# Reading a minibinder interface on an acyl-CoA thioesterase

The surface this binder covers is made mostly of loops, where exposed hydrophobic side chains lie among charged ones. It belongs to an acyl-CoA thioesterase from a Planctomycetaceae bacterium, and the 68-residue minibinder meets it chiefly through its second and fourth helices.

Target sequence: MQSFQAKRRVEFADTDMAGIVHFSSFFRYMEETEYAFLRSLGLSVVIQDEMGTMGMPRREAKCQYHRPARFEEVLTIDLQVAHNDGLRMKHKFRITHQELLIAEGELMVVCCRFPKDRAPYAIPFPDQIIEHIPLNITRAEEDDTASS

Starting binder: SLEEIFERFGLSNTTRQILLSIAKKMGDDEEVERKLEELGAKYSPGTDEFNEYLVEIQEELLDRVKAN

Folding the sequences together gives this model.
Amino acid sequence: MQSFQAKRRVEFADTDMAGIVHFSSFFRYMEETEYAFLRSLGLSVVIQDEMGTMGMPRREAKCQYHRPARFEEVLTIDLQVAHNDGLRMKHKFRITHQELLIAEGELMVVCCRFPKDRAPYAIPFPDQIIEHIPLNITRAEEDDTASS
Amino acid sequence: SLEEIFERFGLSNTTRQILLSIAKKMGDDEEVERKLEELGAKYSPGTDEFNEYLVEIQEELLDRVKAN
């Protein structure tokens, strides 16, 4: 399973009046980590061509909070590519400080074309993405043989 | 064959990998071939309509192989 790790210092702008990371800041941390992951593979996140803009919007974003994180703490953010079927890619995150679990998250990423004269539509991830993040299609029940 | 259809329709490498993985997990190239030929009979390959329905076919088949 492909993975990536980033470090992120909690900045003052990330926190509320108590100096605790605002719940919404964790989504920015996860997004930053996704971009760092792509950069580590030599991939660009912005693609333009004569047909218009291709983007990788998040279709789903989730975060579960376990412990507060505070101003100046350096968080460790672990990203795993949990699923990639070529149309939907799921990244799972564990966010820790000094090995204590702070938060867990998931982002589900798709690839879309945004034409000028109609609604956006889904496309497969570009070949250059799949060359570096290979397909990983696992049946839900292969890891749980008792449930079939 | 799936490879002949892939070439005839000019499918991207990602699309070919998705369809090959589906066929392998189903154990049945013929169902994937049939769905592709039916699509090609209705829509010209490379058009937005063809590509959109192709994604729908792939999503349906992926859901099926993940459930099994």

All structures and effects on binding described here are inferred by computation, not observed in experiments. Each round makes one or more replacements in the binder and is compared with the best design so far, initially the starting one.

## The hydrophobic patch and Asp127

What happens with p.Ile18Met + p.Leu62Gln? Binder Ile18 rests against target Gly86 and Leu87, and binder Leu62 against target Asp85 and Leu87. The pair is predicted to weaken binding greatly. Met18 keeps both partners, but Gln62 loses Leu87, and binder Thr14 and Lys66 each give up a hydrogen bond. A polar amide may suit this hydrophobic spot poorly, although this round cannot separate the two replacements.

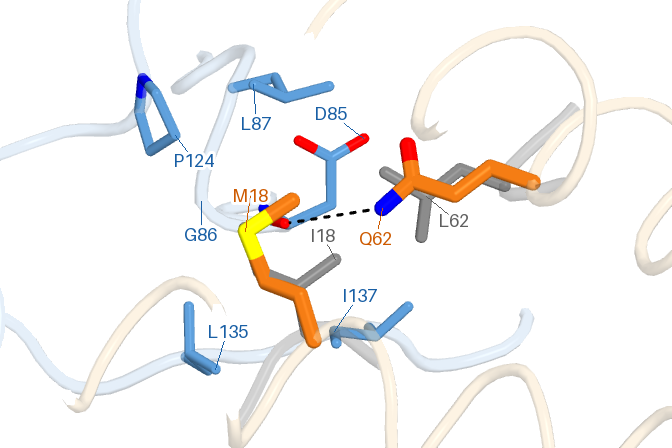
The site of p.Ile18Met + p.Leu62Gln near target Asp85, Gly86 and Leu87, with old side chains gray, new ones orange and target residues blue. Only one of the repeated predictions is pictured each time, with dashes for its possible hydrogen bonds; only those that persist from model to model count as bonds in the text.

Binder Thr14 lies against target Pro124 and Ile130 and hydrogen-bonds to Asp127 and the Phe125 backbone, so how does p.Thr14Ala fare? It ranks far lower. Alanine touches only Asp127, keeping the bond made through its own backbone. The likely cost is that threonine does two jobs here, donating and accepting hydrogen bonds with its hydroxyl while supplying carbon for packing.

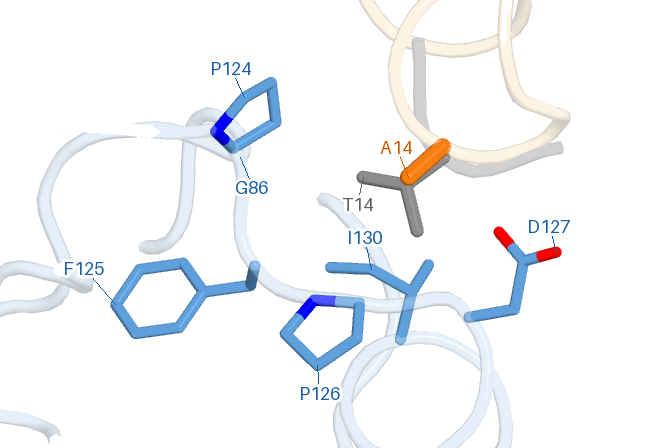
Close-up of p.Thr14Ala with target Pro124, Phe125, Asp127 and Ile130.

What does p.Gln58Leu do, at a position that only grazes target Leu87? The ranking is essentially unchanged. Leucine does settle against Leu87, but binder Thr14 loses touch with target Pro124, so the gain may be offset.

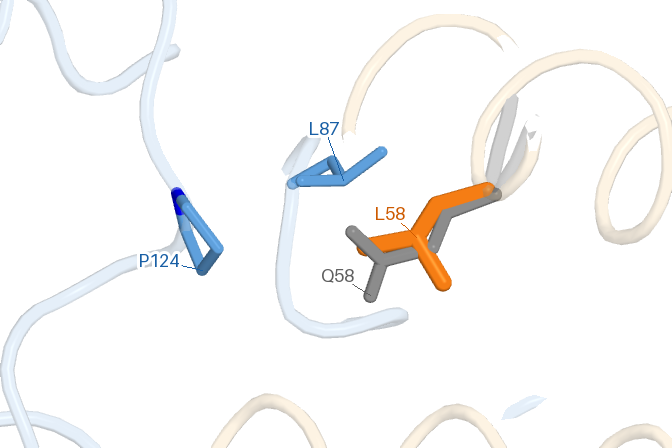
Close-up of p.Gln58Leu with target Leu87 and Pro124.

## Along the fourth and second helices

Binder Glu52 forms a salt bridge with target Arg118 and leans on Tyr121; what follows from p.Glu52Leu? Predicted binding stays about the same. Leucine makes no lasting contact with the target, which suggests that these interactions contribute little. An exposed salt bridge often gains little because water solvates both charges well.

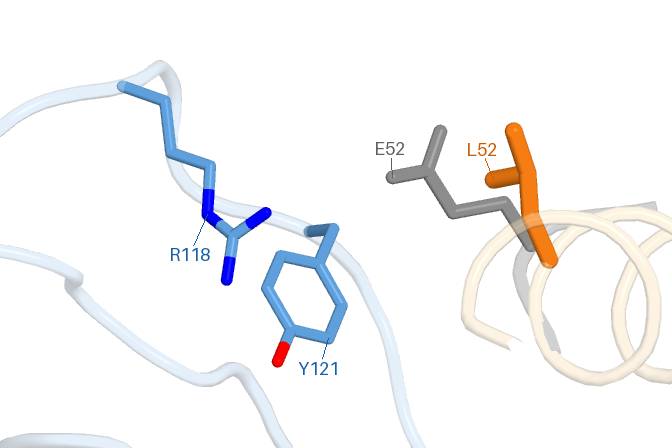
Close-up of p.Glu52Leu with target Arg118 and Tyr121.

Where does p.Asp48His + p.Leu62Val rank? Binder Asp48 hydrogen-bonds to target Tyr121, while Leu62 covers target Asp85 and Leu87. The combination ranks lower. His48 contacts Tyr121 and Arg118, with a hydrogen bond to the latter, and Val62 trades Leu87 for Ile137. Binder Lys66 also loses its bond to target His83. That end of the helix may sit less well, but neither replacement can be blamed individually.

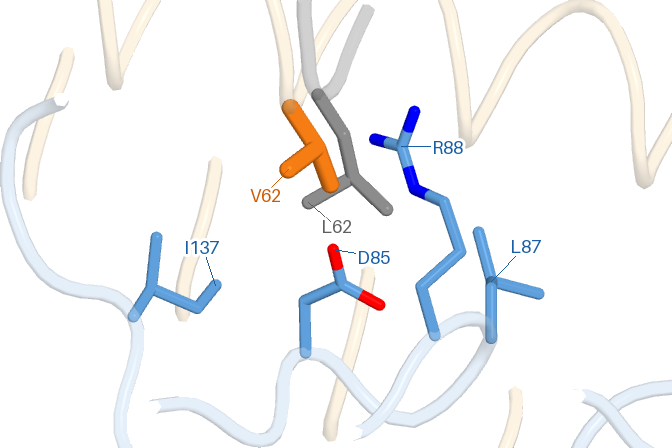
The p.Leu62Val replacement with target Asp85, Leu87, Arg88 and Ile137.

How does the complex respond to p.Thr15Val + p.Glu52Tyr? Binder Thr15 brushes target Pro124, and Glu52 engages target Arg118 and Tyr121. There is no clear shift in rank. Val15 takes up the packing against Pro124 as binder Thr14 lets go, and Tyr52 finds no stable partner. Binder Asp48 now pairs with Arg118, so contacts seem to be exchanged with little net effect.

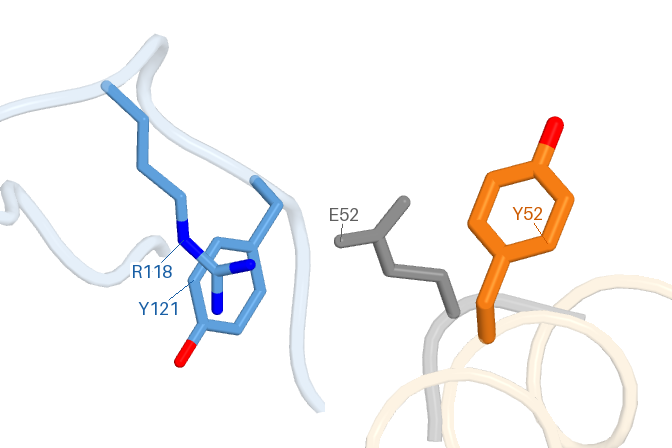
The p.Glu52Tyr replacement with target Arg118 and Tyr121.

Binder Lys25 lies against target Ile137; what is the effect of p.Lys25Asn? The design ranks about level. The shorter asparagine no longer holds on to the target, implying that this contact is dispensable in the current design.

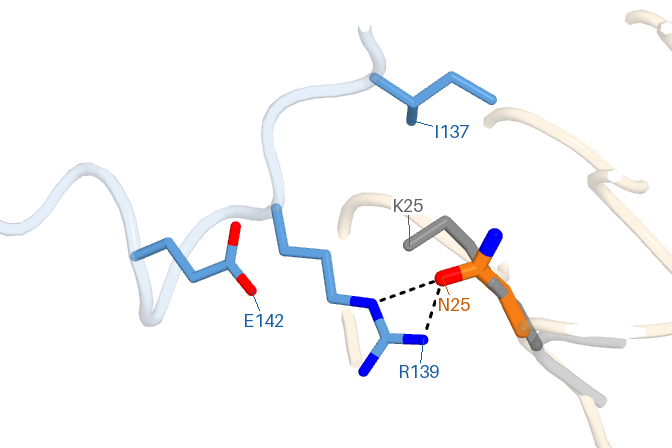
Close-up of p.Lys25Asn with target Ile137, Arg139 and Glu142.

What about p.Leu62Gln by itself, replacing the leucine that covers target Asp85 and Leu87? It is predicted to destabilize the complex. Glutamine reaches both residues and even hydrogen-bonds to the Asp85 backbone, but binder Lys66 loses its bond to target His83. The new bond probably fails to repay placing an amide beside Leu87. Since the first round fell further, Met18 likely added a cost of its own there.

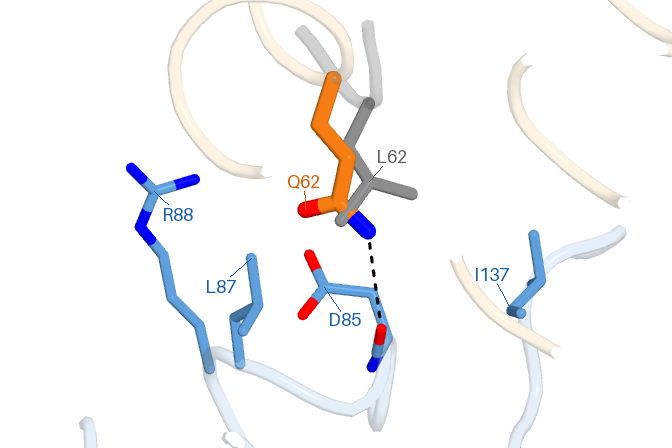
Close-up of p.Leu62Gln with target Asp85, Leu87, Arg88 and Ile137.

Binder Val55 sits against target Leu87 and Ala122, so what comes of p.Val55Ala? This replacement is predicted to strengthen binding and is carried forward. Alanine only skims Leu87, Ala122 and Ile123, yet neighbouring contacts rearrange. Binder Gln17 reaches target Leu135, Ile18 shifts from target Leu87 to Pro124, and Asp48 meets target Arg118, although Thr14 loses its bond to the target Phe125 backbone. A smaller side chain may let the helices settle more comfortably, and alanine also favors helix formation more than branched valine does.

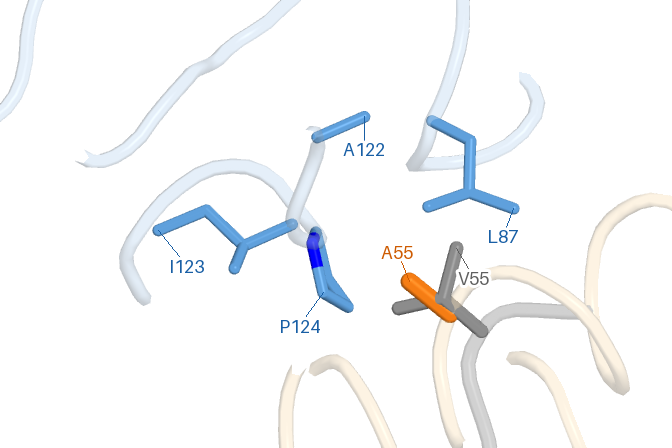
Close-up of p.Val55Ala with target Leu87, Ala122, Ile123 and Pro124.

## Beside Ile137

In the best design so far, which now has Ala55, binder Ser21 touches target Ile137. How does p.Ser21Asp compare? It ranks much lower. Aspartate still meets Ile137, while binder Leu62 loses contact with that residue. Pressing a carboxylate against a hydrophobic side chain probably strips away water without offering a partner for the charge.

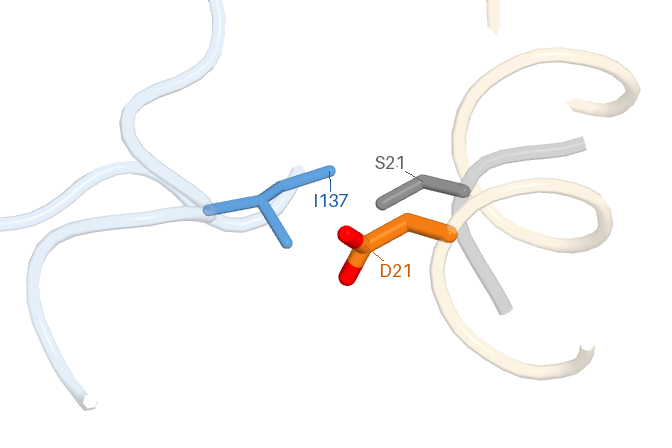
Close-up of p.Ser21Asp with target Ile137.

Binder Lys25 now hydrogen-bonds to the backbone of target Ile137 and rests on Ile137 and Thr138; what does p.Lys25Arg bring? Predicted binding hardly moves. Arginine keeps the bond and the packing at Ile137, though not the contact with Thr138. As asparagine was also tolerated, this position appears undemanding.

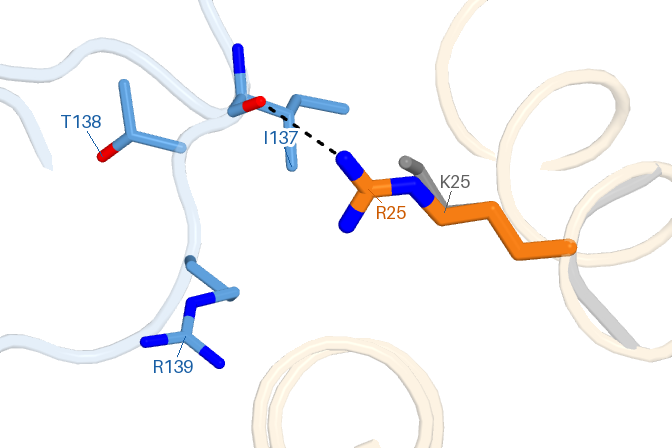
Close-up of p.Lys25Arg with target Ile137, Thr138 and Arg139.

## Around Tyr121 and Pro124

What results from p.Asn51Glu + p.Asn68Gln? Binder Asn51 touches target Tyr121, whereas the terminal Asn68 has no regular partner. The pair is predicted to stabilize the complex, and both replacements are kept. Glu51 forms a salt bridge with target Arg113, hydrogen-bonds to Tyr121, and packs against that tyrosine, Ile123 and the target's Met51. Gln68 remains unengaged. Glutamate's extra reach and charge are the more plausible explanation, though the two were not tested separately.

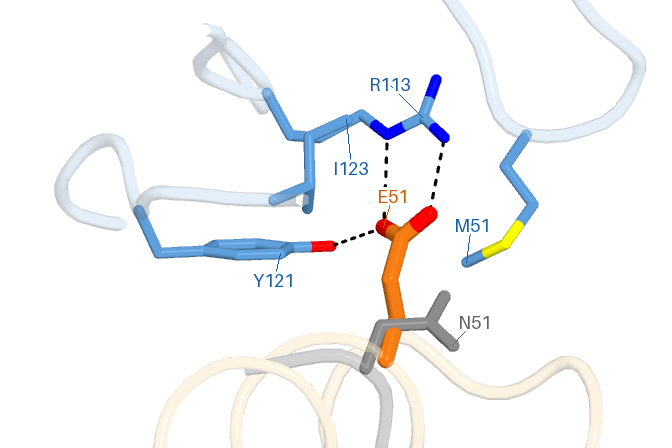
The p.Asn51Glu replacement with target Met51, Arg113, Tyr121 and Ile123.

Binder Thr15 has only glancing contact with target Pro124; how does p.Thr15Lys turn out? The design ranks lower. Lysine makes the same faint contact, so the interface offers no clear explanation.

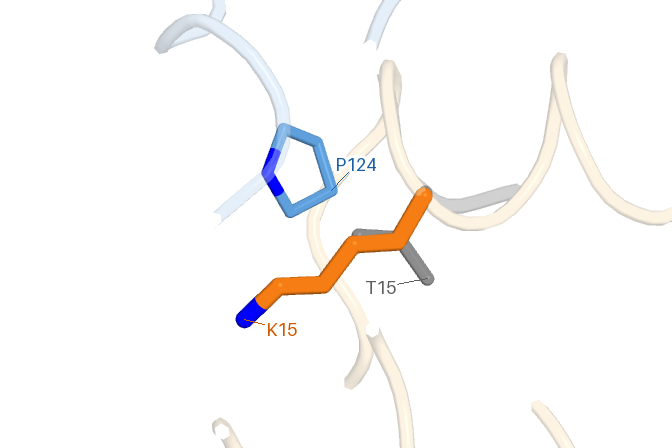
Close-up of p.Thr15Lys with target Pro124.

What does p.Asp48His do alone, now that the binder carries Ala55 and Glu51 and its Asp48 rests on target Tyr121? It ranks higher and becomes the best design so far. Histidine hydrogen-bonds to Tyr121 and fits among target Met51, Arg113, Pro115, Arg118 and Tyr121. Its flat ring probably fills this niche better than aspartate, and it may ease charge crowding near binder Glu51. The same replacement ranked lower alongside Val62 in an earlier design, so its benefit may depend on context.

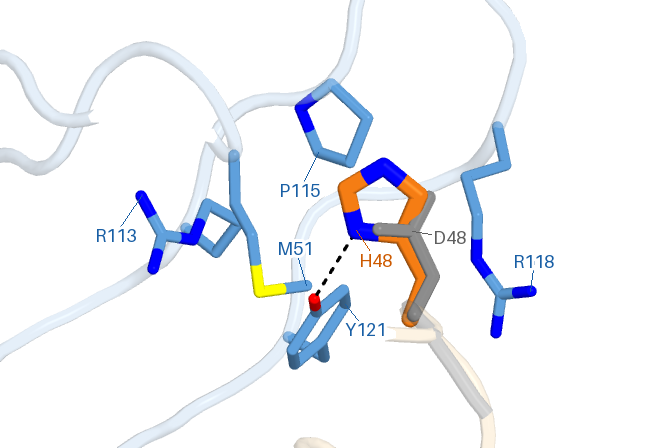
Close-up of p.Asp48His with target Met51, Arg113, Pro115, Arg118 and Tyr121.

## Across the interface and its margins

With His48 in place, what is the effect of p.Ser12Lys + p.Leu62Val? Binder Ser12 just brushes target Asp127, and Leu62 covers target Asp85 and Leu87. Together they are predicted to weaken binding. Lys12 gains a salt bridge to target Glu50 and Val62 keeps both partners, so the contacts do not account for the decline. Serine just before a helix often caps it, a role lysine could fill less well, but this round cannot establish that.

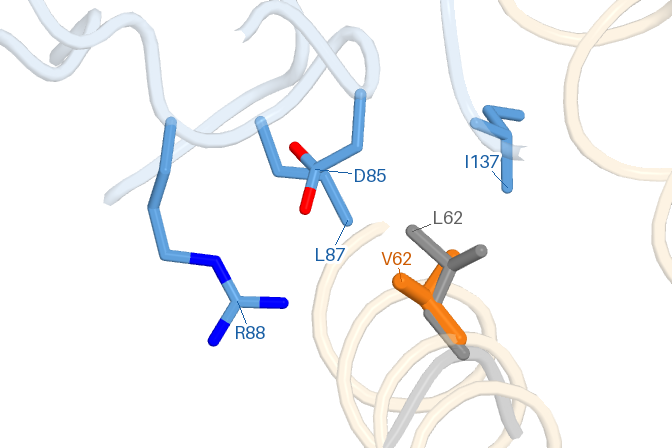
The p.Leu62Val replacement with target Asp85, Leu87, Arg88 and Ile137.

Binder Glu51 bonds to target Arg113 and Tyr121 while touching target Met51 and Ile123; where does p.Glu51Leu lead? It is predicted to destabilize the complex. Leucine retains packing against target Met51 and Tyr121 but loses Ile123 and both polar interactions, and binder His48 parts from Arg113. This suggests that the site rewards the carboxylate as well as the carbon chain behind it.

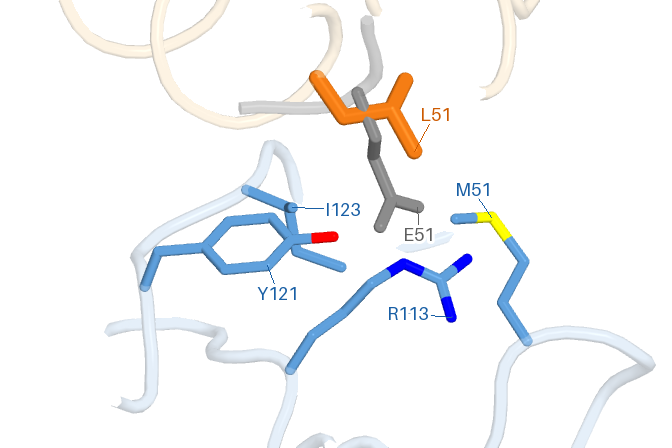
Close-up of p.Glu51Leu with target Met51, Arg113, Tyr121 and Ile123.

What follows from p.Glu31Leu, at a third-helix position with no persistent target contact? The rank is much the same. Leucine also stays clear of the target, which probably explains why so large a chemical change matters so little.

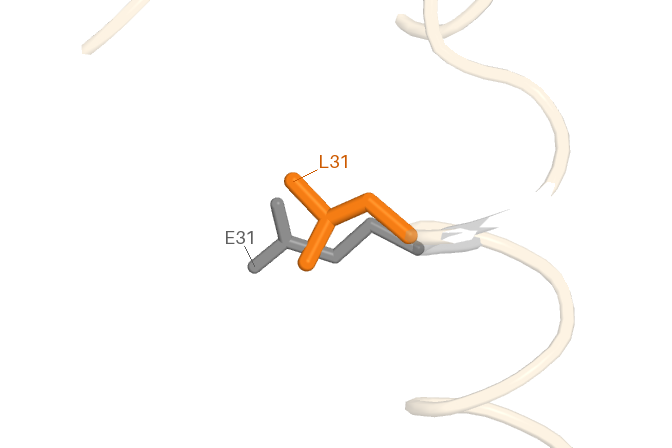
Close-up of p.Glu31Leu, with no target residue near enough to draw.

And p.Ser1Gly, at the binder's unengaged amino terminus? Predicted binding is effectively unaltered. Glycine finds no partner either, as might be expected of a chain end away from the interface.

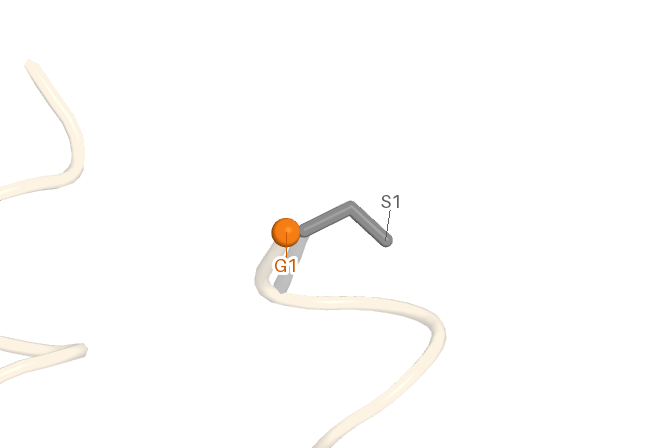
Close-up of p.Ser1Gly, with no target residue within drawing range.

How does p.Leu62Val fare on its own, replacing the leucine against target Asp85 and Leu87? It ranks about even and is not adopted. Valine preserves both contacts, while binder Ile18 and Gln58 move onto Leu87, perhaps compensating for its smaller size. This points to Lys12, alone or in combination, as the source of the decline with p.Ser12Lys + p.Leu62Val. The drop with p.Asp48His + p.Leu62Val, in a different background, remains unassigned.

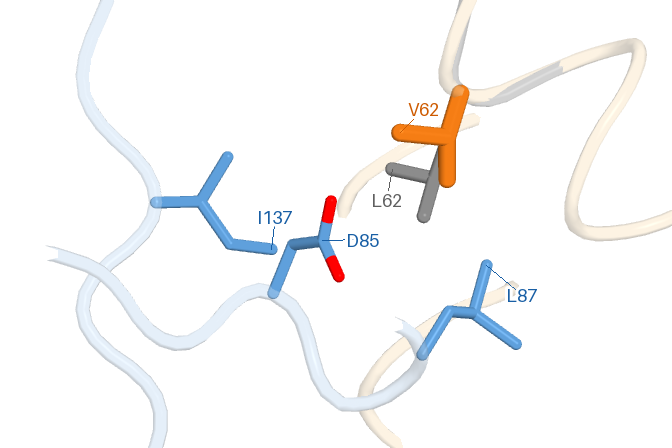
Close-up of p.Leu62Val with target Asp85, Leu87 and Ile137.

## What the surface asks of a binder

The best design overall carries p.Asp48His + p.Asn51Glu + p.Val55Ala + p.Asn68Gln. It ranks far higher than the starting binder, and its interface is predicted with confidence.

Final binder: SLEEIFERFGLSNTTRQILLSIAKKMGDDEEVERKLEELGAKYSPGTHEFEEYLAEIQEELLDRVKAQ

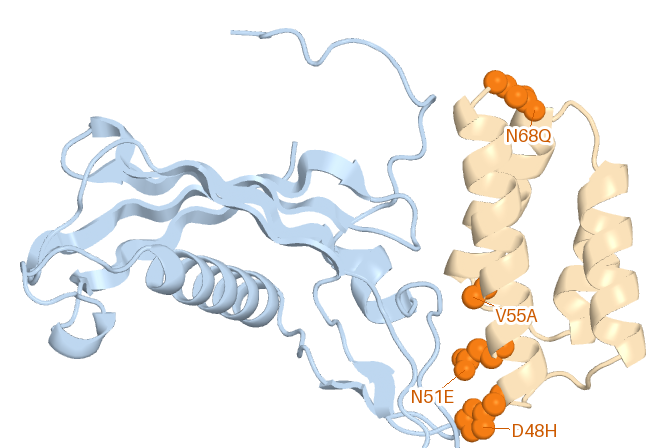
The whole final complex, with the target pale blue, the binder pale orange and side chains that differ from the start shown as orange spheres.

On the binder's second helix, the predictions favor threonine at position 14, bonded to target Asp127 and packed against Ile130. They also favor keeping Ile18 over target Gly86 and Pro124, and a small, uncharged residue at position 21 beside target Ile137.

On the fourth helix, they favor histidine at 48 and glutamate at 51, working together around target Arg113 and Tyr121. Position 55 does better with alanine than valine, and position 62 suits a hydrophobic side chain against target Leu87, with leucine the safer choice. Binder Glu59 and Asp63 pair with target Arg88, and Lys66 engages target His83 and Asp85, but these were never replaced and their importance is untested. Binder positions 1, 25, 31, 52 and 58 tolerate the changes tried.

The predictions argue against alanine at 14, aspartate at 21, leucine at 51, glutamine at 62 and lysine at 15, and less certainly against lysine at 12 and methionine at 18. An added contact is not enough by itself: the favored side chains match both the space and the polarity of the spot they occupy.